A binder for this site on uS19c, a small ribosomal subunit protein from green plants, faces a mixed surface. Nonpolar side chains and an accessible strand backbone lie among charged groups, most of them positive. The problem is to cover the greasy parts without leaving polar groups stranded from water or a partner. All structures and binding changes here are computed, and none has been checked by experiment.

Target sequence: MARSLKKNPFVGNHLLKKINKLNTKGEKEIIVTWSRASTIIPTMIGHTIAVHNGKDHLPVYITDRMVGHKLGEFAPTRNFRGHVKNDNRSRR

Starting binder, 68 residues: APMSDEELIRFPRERPDSFLHNLAGFRELLRPNDDPAKRERIGRSFIRTNGEGARPDVERILAEVAAE

In the starting model, the binder's first helix lies against the target's helical residues. Its second helix meets the strand carrying target P59 and Y61, and its third reaches target K55, D56 and L58. Each step mutates the running best, which at first is this design.

## Step 1: F11M and N22W

Is predicted binding tighter, looser or the same with F11M and N22W?

Result: Looser. Binder F11, in helix 1, rests against target T63, R65 and M66, while binder N22, in helix 2, hydrogen-bonds to the backbone of target Y61. The variant cannot be placed reliably. Losing either the phenyl ring or the small amide could be responsible, and neither mutation is kept.

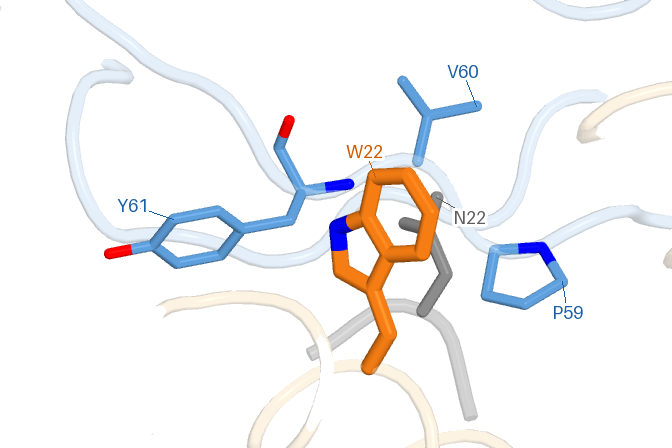
N22W is overlaid on the earlier pose near target P59, V60 and Y61, with the old side chain gray, the new one orange and target residues blue. Throughout, dashed lines are the polar contacts of just the one model drawn; the text goes by what most predictions agree on, which may be fewer bonds.

## Step 2: R15K

Would R15K bind better or worse than the running best?

Result: Worse, by prediction. Binder R15 sits in a loop and only grazes target R65, and the lysine variant has no dependable placement. The charge is unchanged, and so slight a contact does not explain the loss.

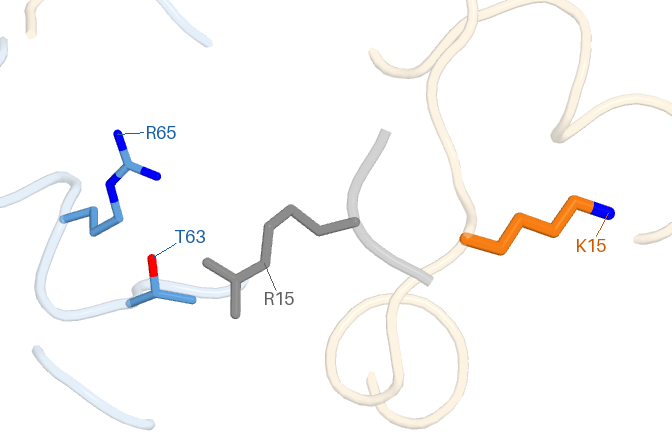
R15K is laid onto the earlier pose beside target T63 and R65.

## Step 3: F11E and R48Q

Suppose F11E and R48Q are introduced. Is binding predicted to drop?

Result: Yes. Glutamate puts a charge where the binder's ring covers target M66 and its neighbors, which is plausibly costly. In helix 3, glutamine replaces an arginine that brushes target N53 and R78. The new contacts are uncertain, and the two effects cannot be separated.

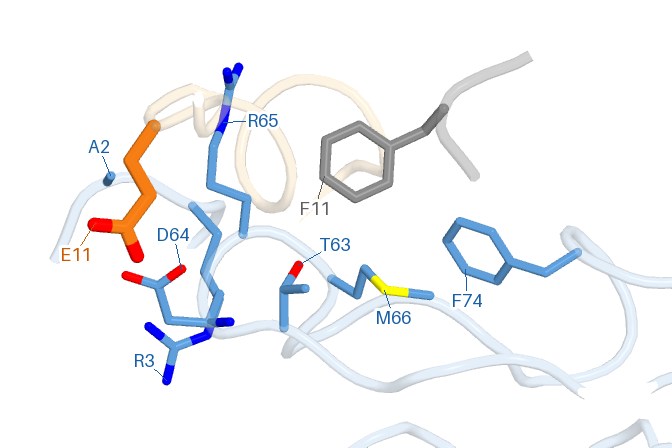
F11E is overlaid on the earlier pose near target T63, R65 and M66.

## Step 4: R48Y

What is the expected outcome of R48Y relative to the running best?

Result: Binding is likely impaired. Tyrosine trades a flexible, charged side chain for a rigid ring near target N53 and R78, and no clear binding mode emerges. Binder position 48 may matter more than its light contacts suggest.

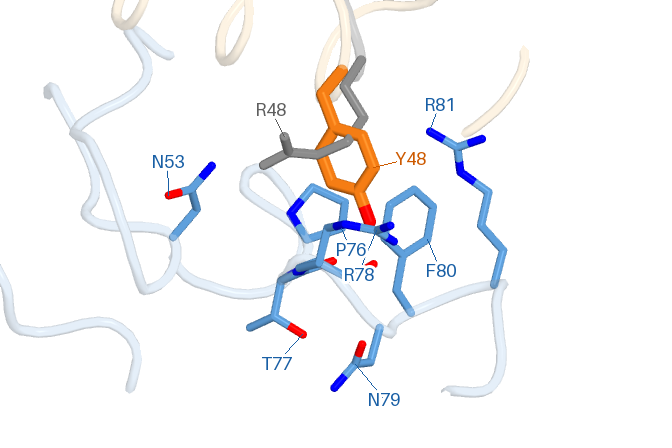
R48Y is laid onto the earlier pose among target N53, R78 and N79.

## Step 5: R48W

Before R48W goes on the order sheet, is it expected to hurt binding?

Result: Yes, predicted binding suffers. The light touch on target N53 and R78 again gives way to an uncertain placement. Taken with tyrosine, this suggests that bulky rings fit this polar edge poorly.

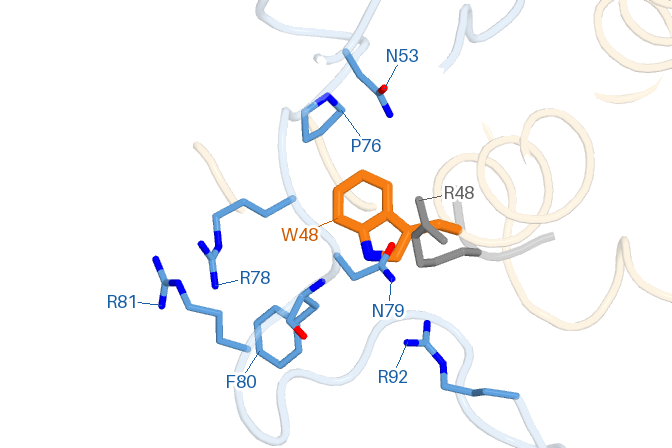
R48W is shown with target N53, R78 and N79.

## Step 6: E28F

What is the verdict on E28F: tighter, looser or the same?

Result: Looser in the model. Binder E28, in helix 2, just reaches target I30. A phenyl ring might seem a natural partner for isoleucine, but the variant finds no convincing position, and the contacts leave the decline unexplained.

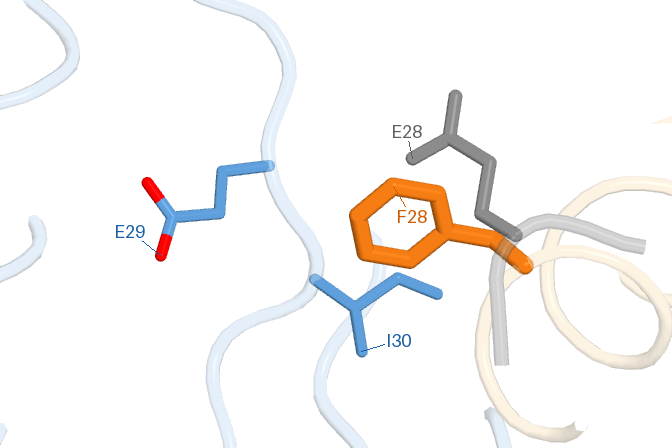
E28F is shown beside target E29 and I30.

## Step 7: T49K

Would the T49K variant bind better or worse than the running best?

Result: It is predicted to bind worse. Binder T49, in helix 3, leans on target L58, whereas the lysine's contacts cannot be assigned. A long, positive side chain may be awkward against leucine, especially on a target already rich in positive charge.

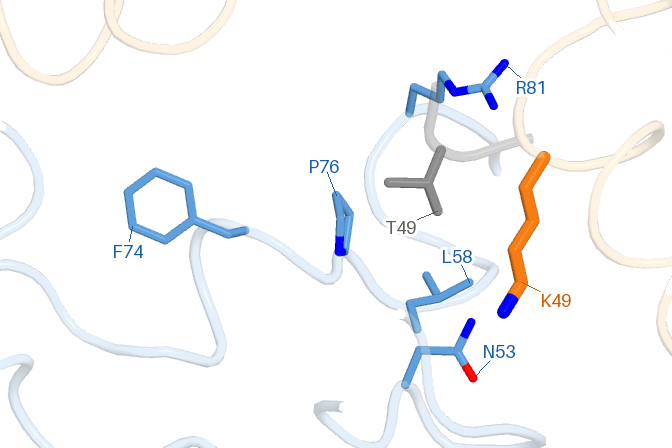
T49K is overlaid on the earlier pose near target L58, F74 and P76.

## Step 8: A1L and L29M

Assume A1L and L29M are made together. Does predicted binding fall?

Result: Yes, it falls. Binder A1, at the chain's tip, has no lasting contact, but binder L29, in helix 2, nestles among target I30, A50, H57 and P59. The variant's placement is unresolved. Branched leucine may fill that patch better than flexible methionine, although A1L could also contribute.

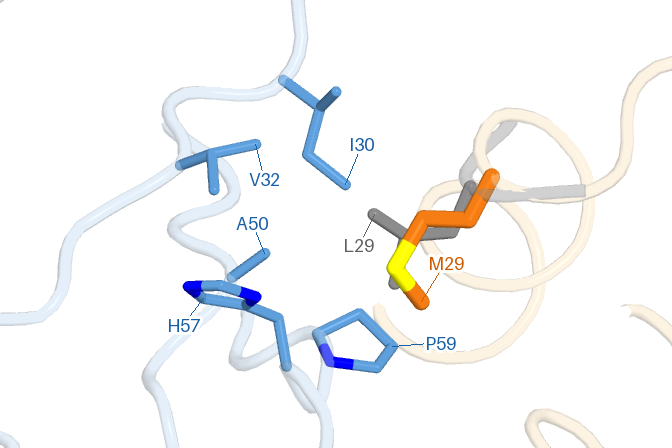
L29M is laid onto the earlier pose among target I30, A50, H57 and P59.

## Step 9: F11L and N22K

How is binding expected to change with F11L and N22K?

Result: It is likely weakened. Leucine offers target T63, R65 and M66 less surface than phenylalanine does, and lysine lacks the amide that bonds to the backbone of target Y61. Either could matter, but the modelled complex is too uncertain to show what replaces those contacts.

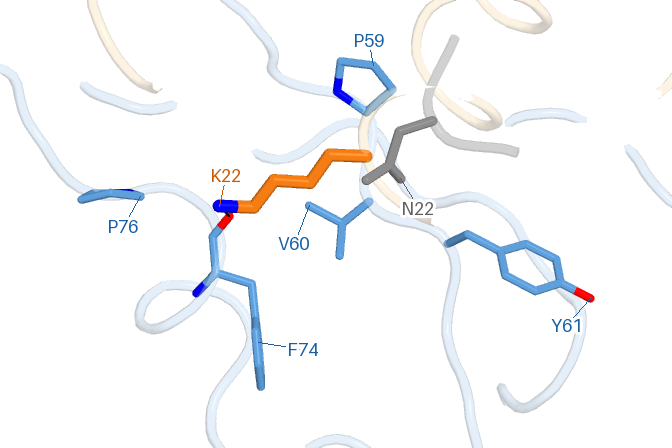
N22K is shown with target P59, V60 and Y61.

## Step 10: L8D and R41N

Would ordering the binder with L8D and R41N cost any binding?

Result: Yes, by prediction. Binder L8, in helix 1, lies against target E73 and F74. Binder R41, in helix 3, runs along target K55 and forms a salt bridge with target D56. No trustworthy arrangement emerges for the variant. Aspartate may be repelled by target E73, and neutral asparagine cannot keep the salt bridge.

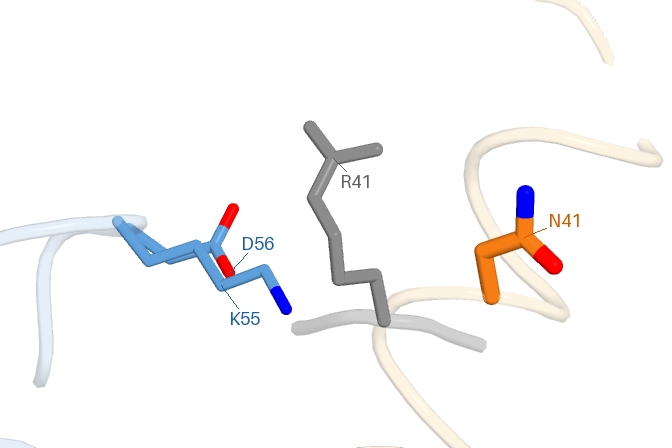
R41N is overlaid on the earlier pose beside target K55 and D56.

## Step 11: R15E and R41I

Do R15E and R41I make binding tighter, looser or the same?

Result: Looser, as computed. R15E reverses a charge near target R65, which might look attractive, while R41I removes the partner of target D56. The new contacts are unclear. Loss of the salt bridge is a reasonable suspect, shared with step 10 but isolated in neither.

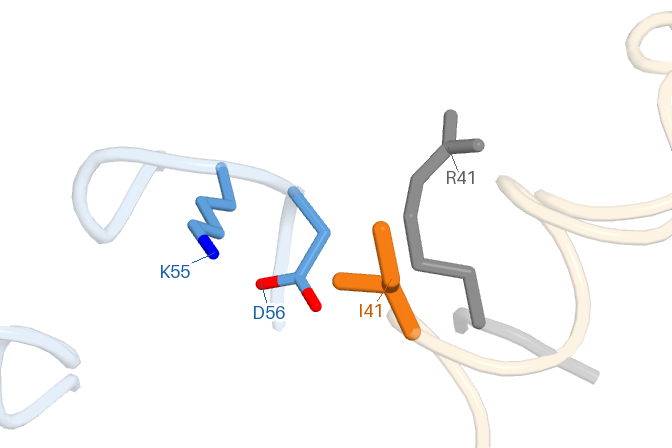
R41I is shown with target K55 and D56.

## Step 12: L8K and G25Q

Would L8K with G25Q bind better or worse than the running best?

Result: Worse in the prediction, so the starting design remains the running best. Lysine replaces the leucine lying on target E73 and F74. Binder G25, in helix 2, skims target I30, T48 and P59, where glutamine may lack room. With no reliable complex, neither mutation can be singled out.

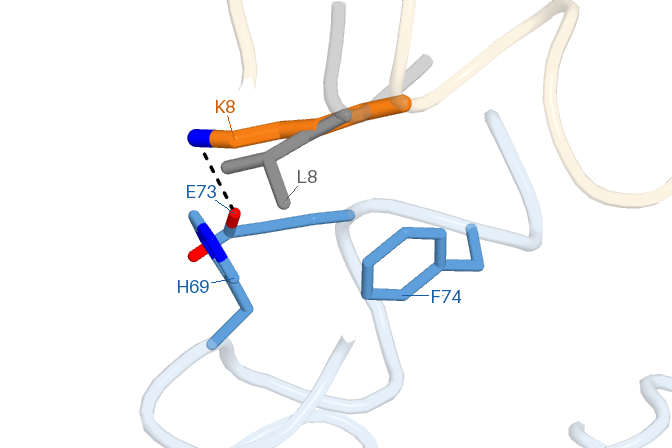
L8K is shown near target H69, E73 and F74.

## Step 13: S18V

If S18V is introduced, is binding predicted to drop?

Result: No, it is predicted to rise sharply, and S18V is carried forward. At this position in helix 2, serine and valine both make only glancing contact with target Y61 and T63, so the contacts do not explain the size of the gain. Valine may shield that surface better, or avoid the cost of partly burying a hydroxyl.

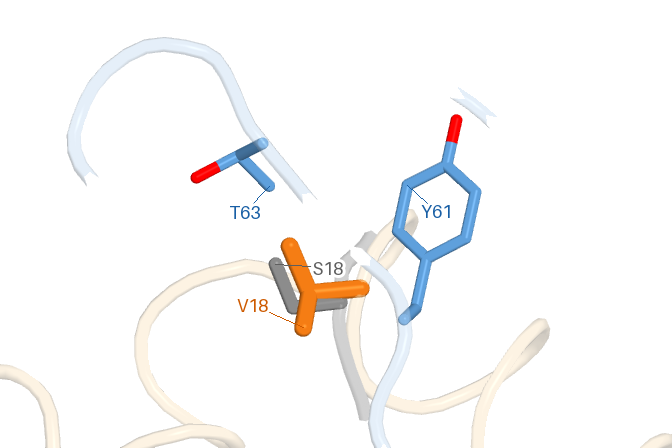
S18V is shown beside target Y61 and T63.

## Step 14: A1S and R15N

What outcome is expected from A1S and R15N relative to the running best?

Result: Binding is likely improved, and both mutations are kept. Neither loop position holds a steady contact with the target, before or after. An indirect effect on the binder's loop shape is possible, but the credit cannot be divided.

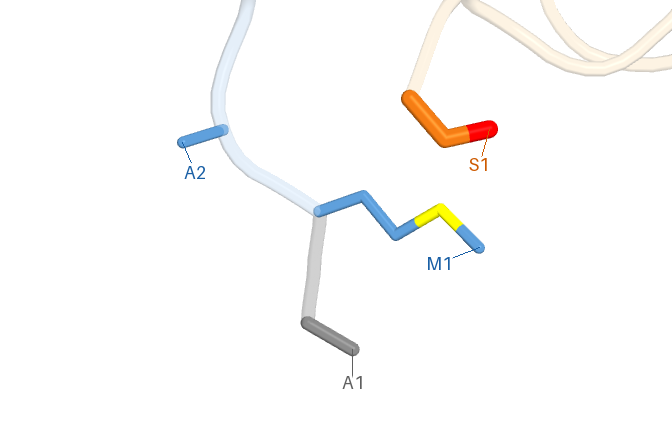
A1S is shown near target M1 and A2, with the old binder laid onto the new pose.

## Step 15: P2E and E6A

Before P2E and E6A are ordered, should we expect them to hurt binding?

Result: Yes, modelled binding suffers, and both are set aside. Binder P2, in the opening loop, sits against target H69, which glutamate hardly reaches. Binder position 6, in helix 1, has no stable contact either way. Losing proline's packing or rigidity may be the cause, though E6A is not excluded.

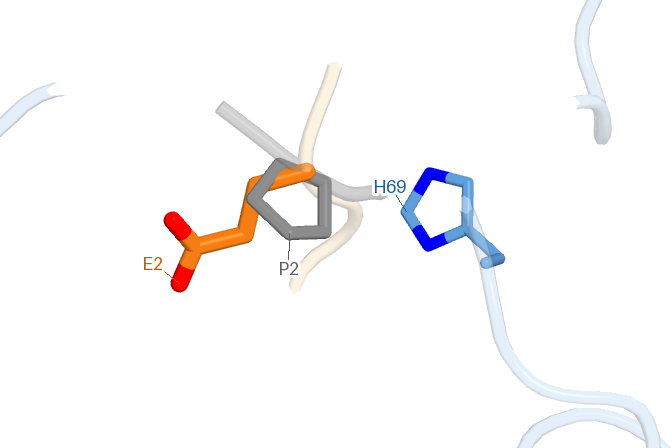
P2E is shown beside target H69.

## Step 16: D5W and G25L

What is the verdict on D5W with G25L: tighter, looser or the same?

Result: Far looser by prediction, so the running best stands. Binder D5, in helix 1, has no regular partner, while binder G25 lies close to target I30, T48 and P59. The variant cannot be positioned with confidence. As with glutamine, leucine may crowd a spot suited to glycine, but D5W could share the blame.

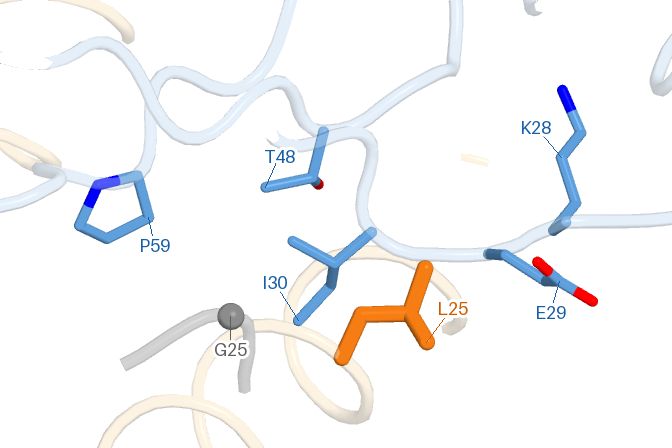
G25L is shown among target I30, T48 and P59.

## Step 17: L8R and P12Y

Would L8R with P12Y bind better or worse than the running best?

Result: Better, by prediction, and both are carried forward. Where binder L8 lies against target E73 and F74, arginine hydrogen-bonds to the E73 backbone and stretches along target F74 and P76. Also in helix 1, binder P12 has no steady contact, whereas tyrosine lightly meets target V60, M66 and F74.

The binder shifts too, so that its M3 gains contact with target M1 and F74 and a backbone hydrogen bond to target E73. Arginine's mix of long stem and hydrogen-bonding tip may help, as may removing a proline from a helix. The gain belongs to the pair.

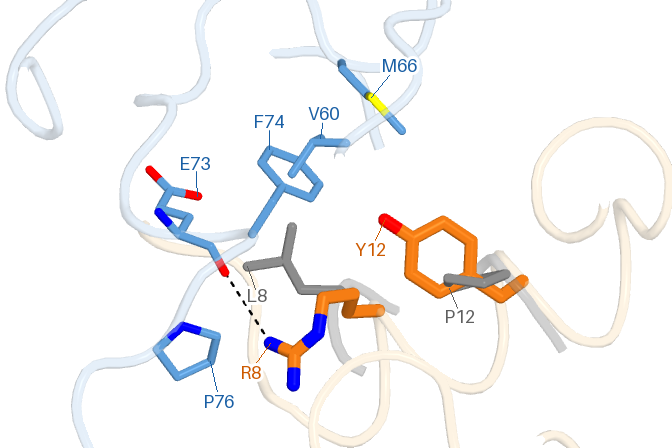
L8R and P12Y are shown with target V60, M66, E73, F74 and P76.

## Step 18: D5N

Assume D5N is introduced. Is binding predicted to drop?

Result: No, it is predicted to stay about level, and the mutation is not kept. Binder D5 now grazes target P76, while asparagine has no persistent contact. Neither that touch nor the negative charge seems to contribute much.

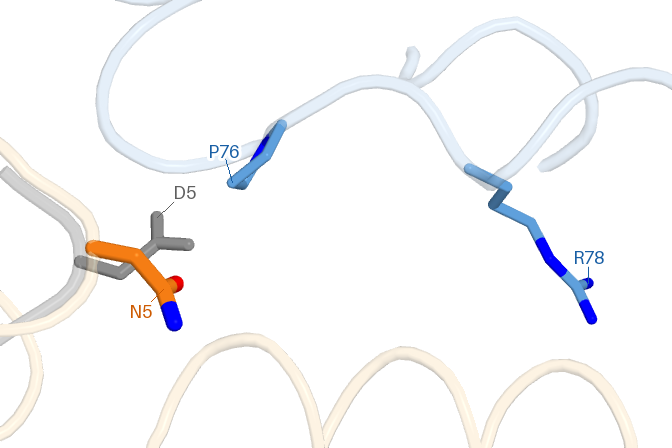
D5N is shown near target P76 and R78.

## What this target wants

The best design in the series carries A1S, L8R, P12Y, R15N and S18V. It is predicted to bind far better than the start, with a confidently modelled interface.

Final binder: SPMSDEERIRFYRENPDVFLHNLAGFRELLRPNDDPAKRERIGRSFIRTNGEGARPDVERILAEVAAE

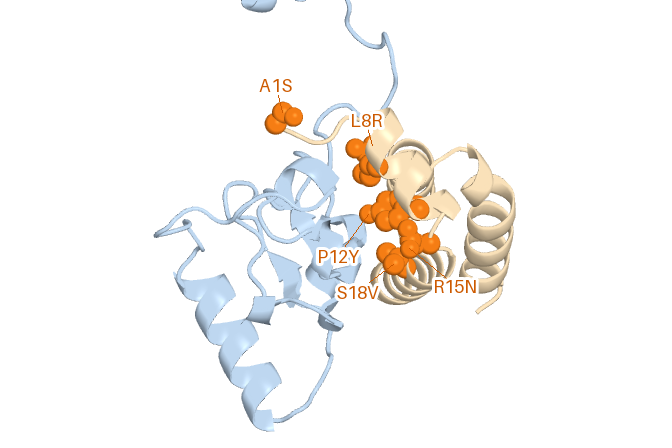
The final complex shows the target in pale blue and the binder in pale orange, with side chains that differ from the start as orange spheres.

The predictions favor well-fitted nonpolar side chains across the middle of the site. Binder F11 covers target M1, R65 and M66, binder L29 meets target I30, A50 and P59, and binder F46 also rests on target P59. The clearest gain from a single mutation is valine over serine at binder position 18, which lies against target T63 in the final model. Nearby, the ring of binder H21 contacts target Y61.

They also favor polar groups with specific partners. Binder N22 bonds to the backbone of target Y61, and binder R41 pairs with target D56 despite the like charge of target K55. Binder R8, introduced together with Y12, joins binder M3 in engaging target E73 and F74. Positions 8, 11, 22, 29 and 41 change only in paired mutations, and 3, 21 and 46 never change, so their individual importance is inferred.

The predictions disfavor aromatic replacements at binder positions 28 and 48, and lysine at 15 or 49, at least in the starting design. More tentatively, they favor keeping glycine at 25 and proline at 2, and avoiding acidic side chains at 8 and 11. Light contact does not make a position free to change: here such positions give both predicted losses and the largest predicted gain.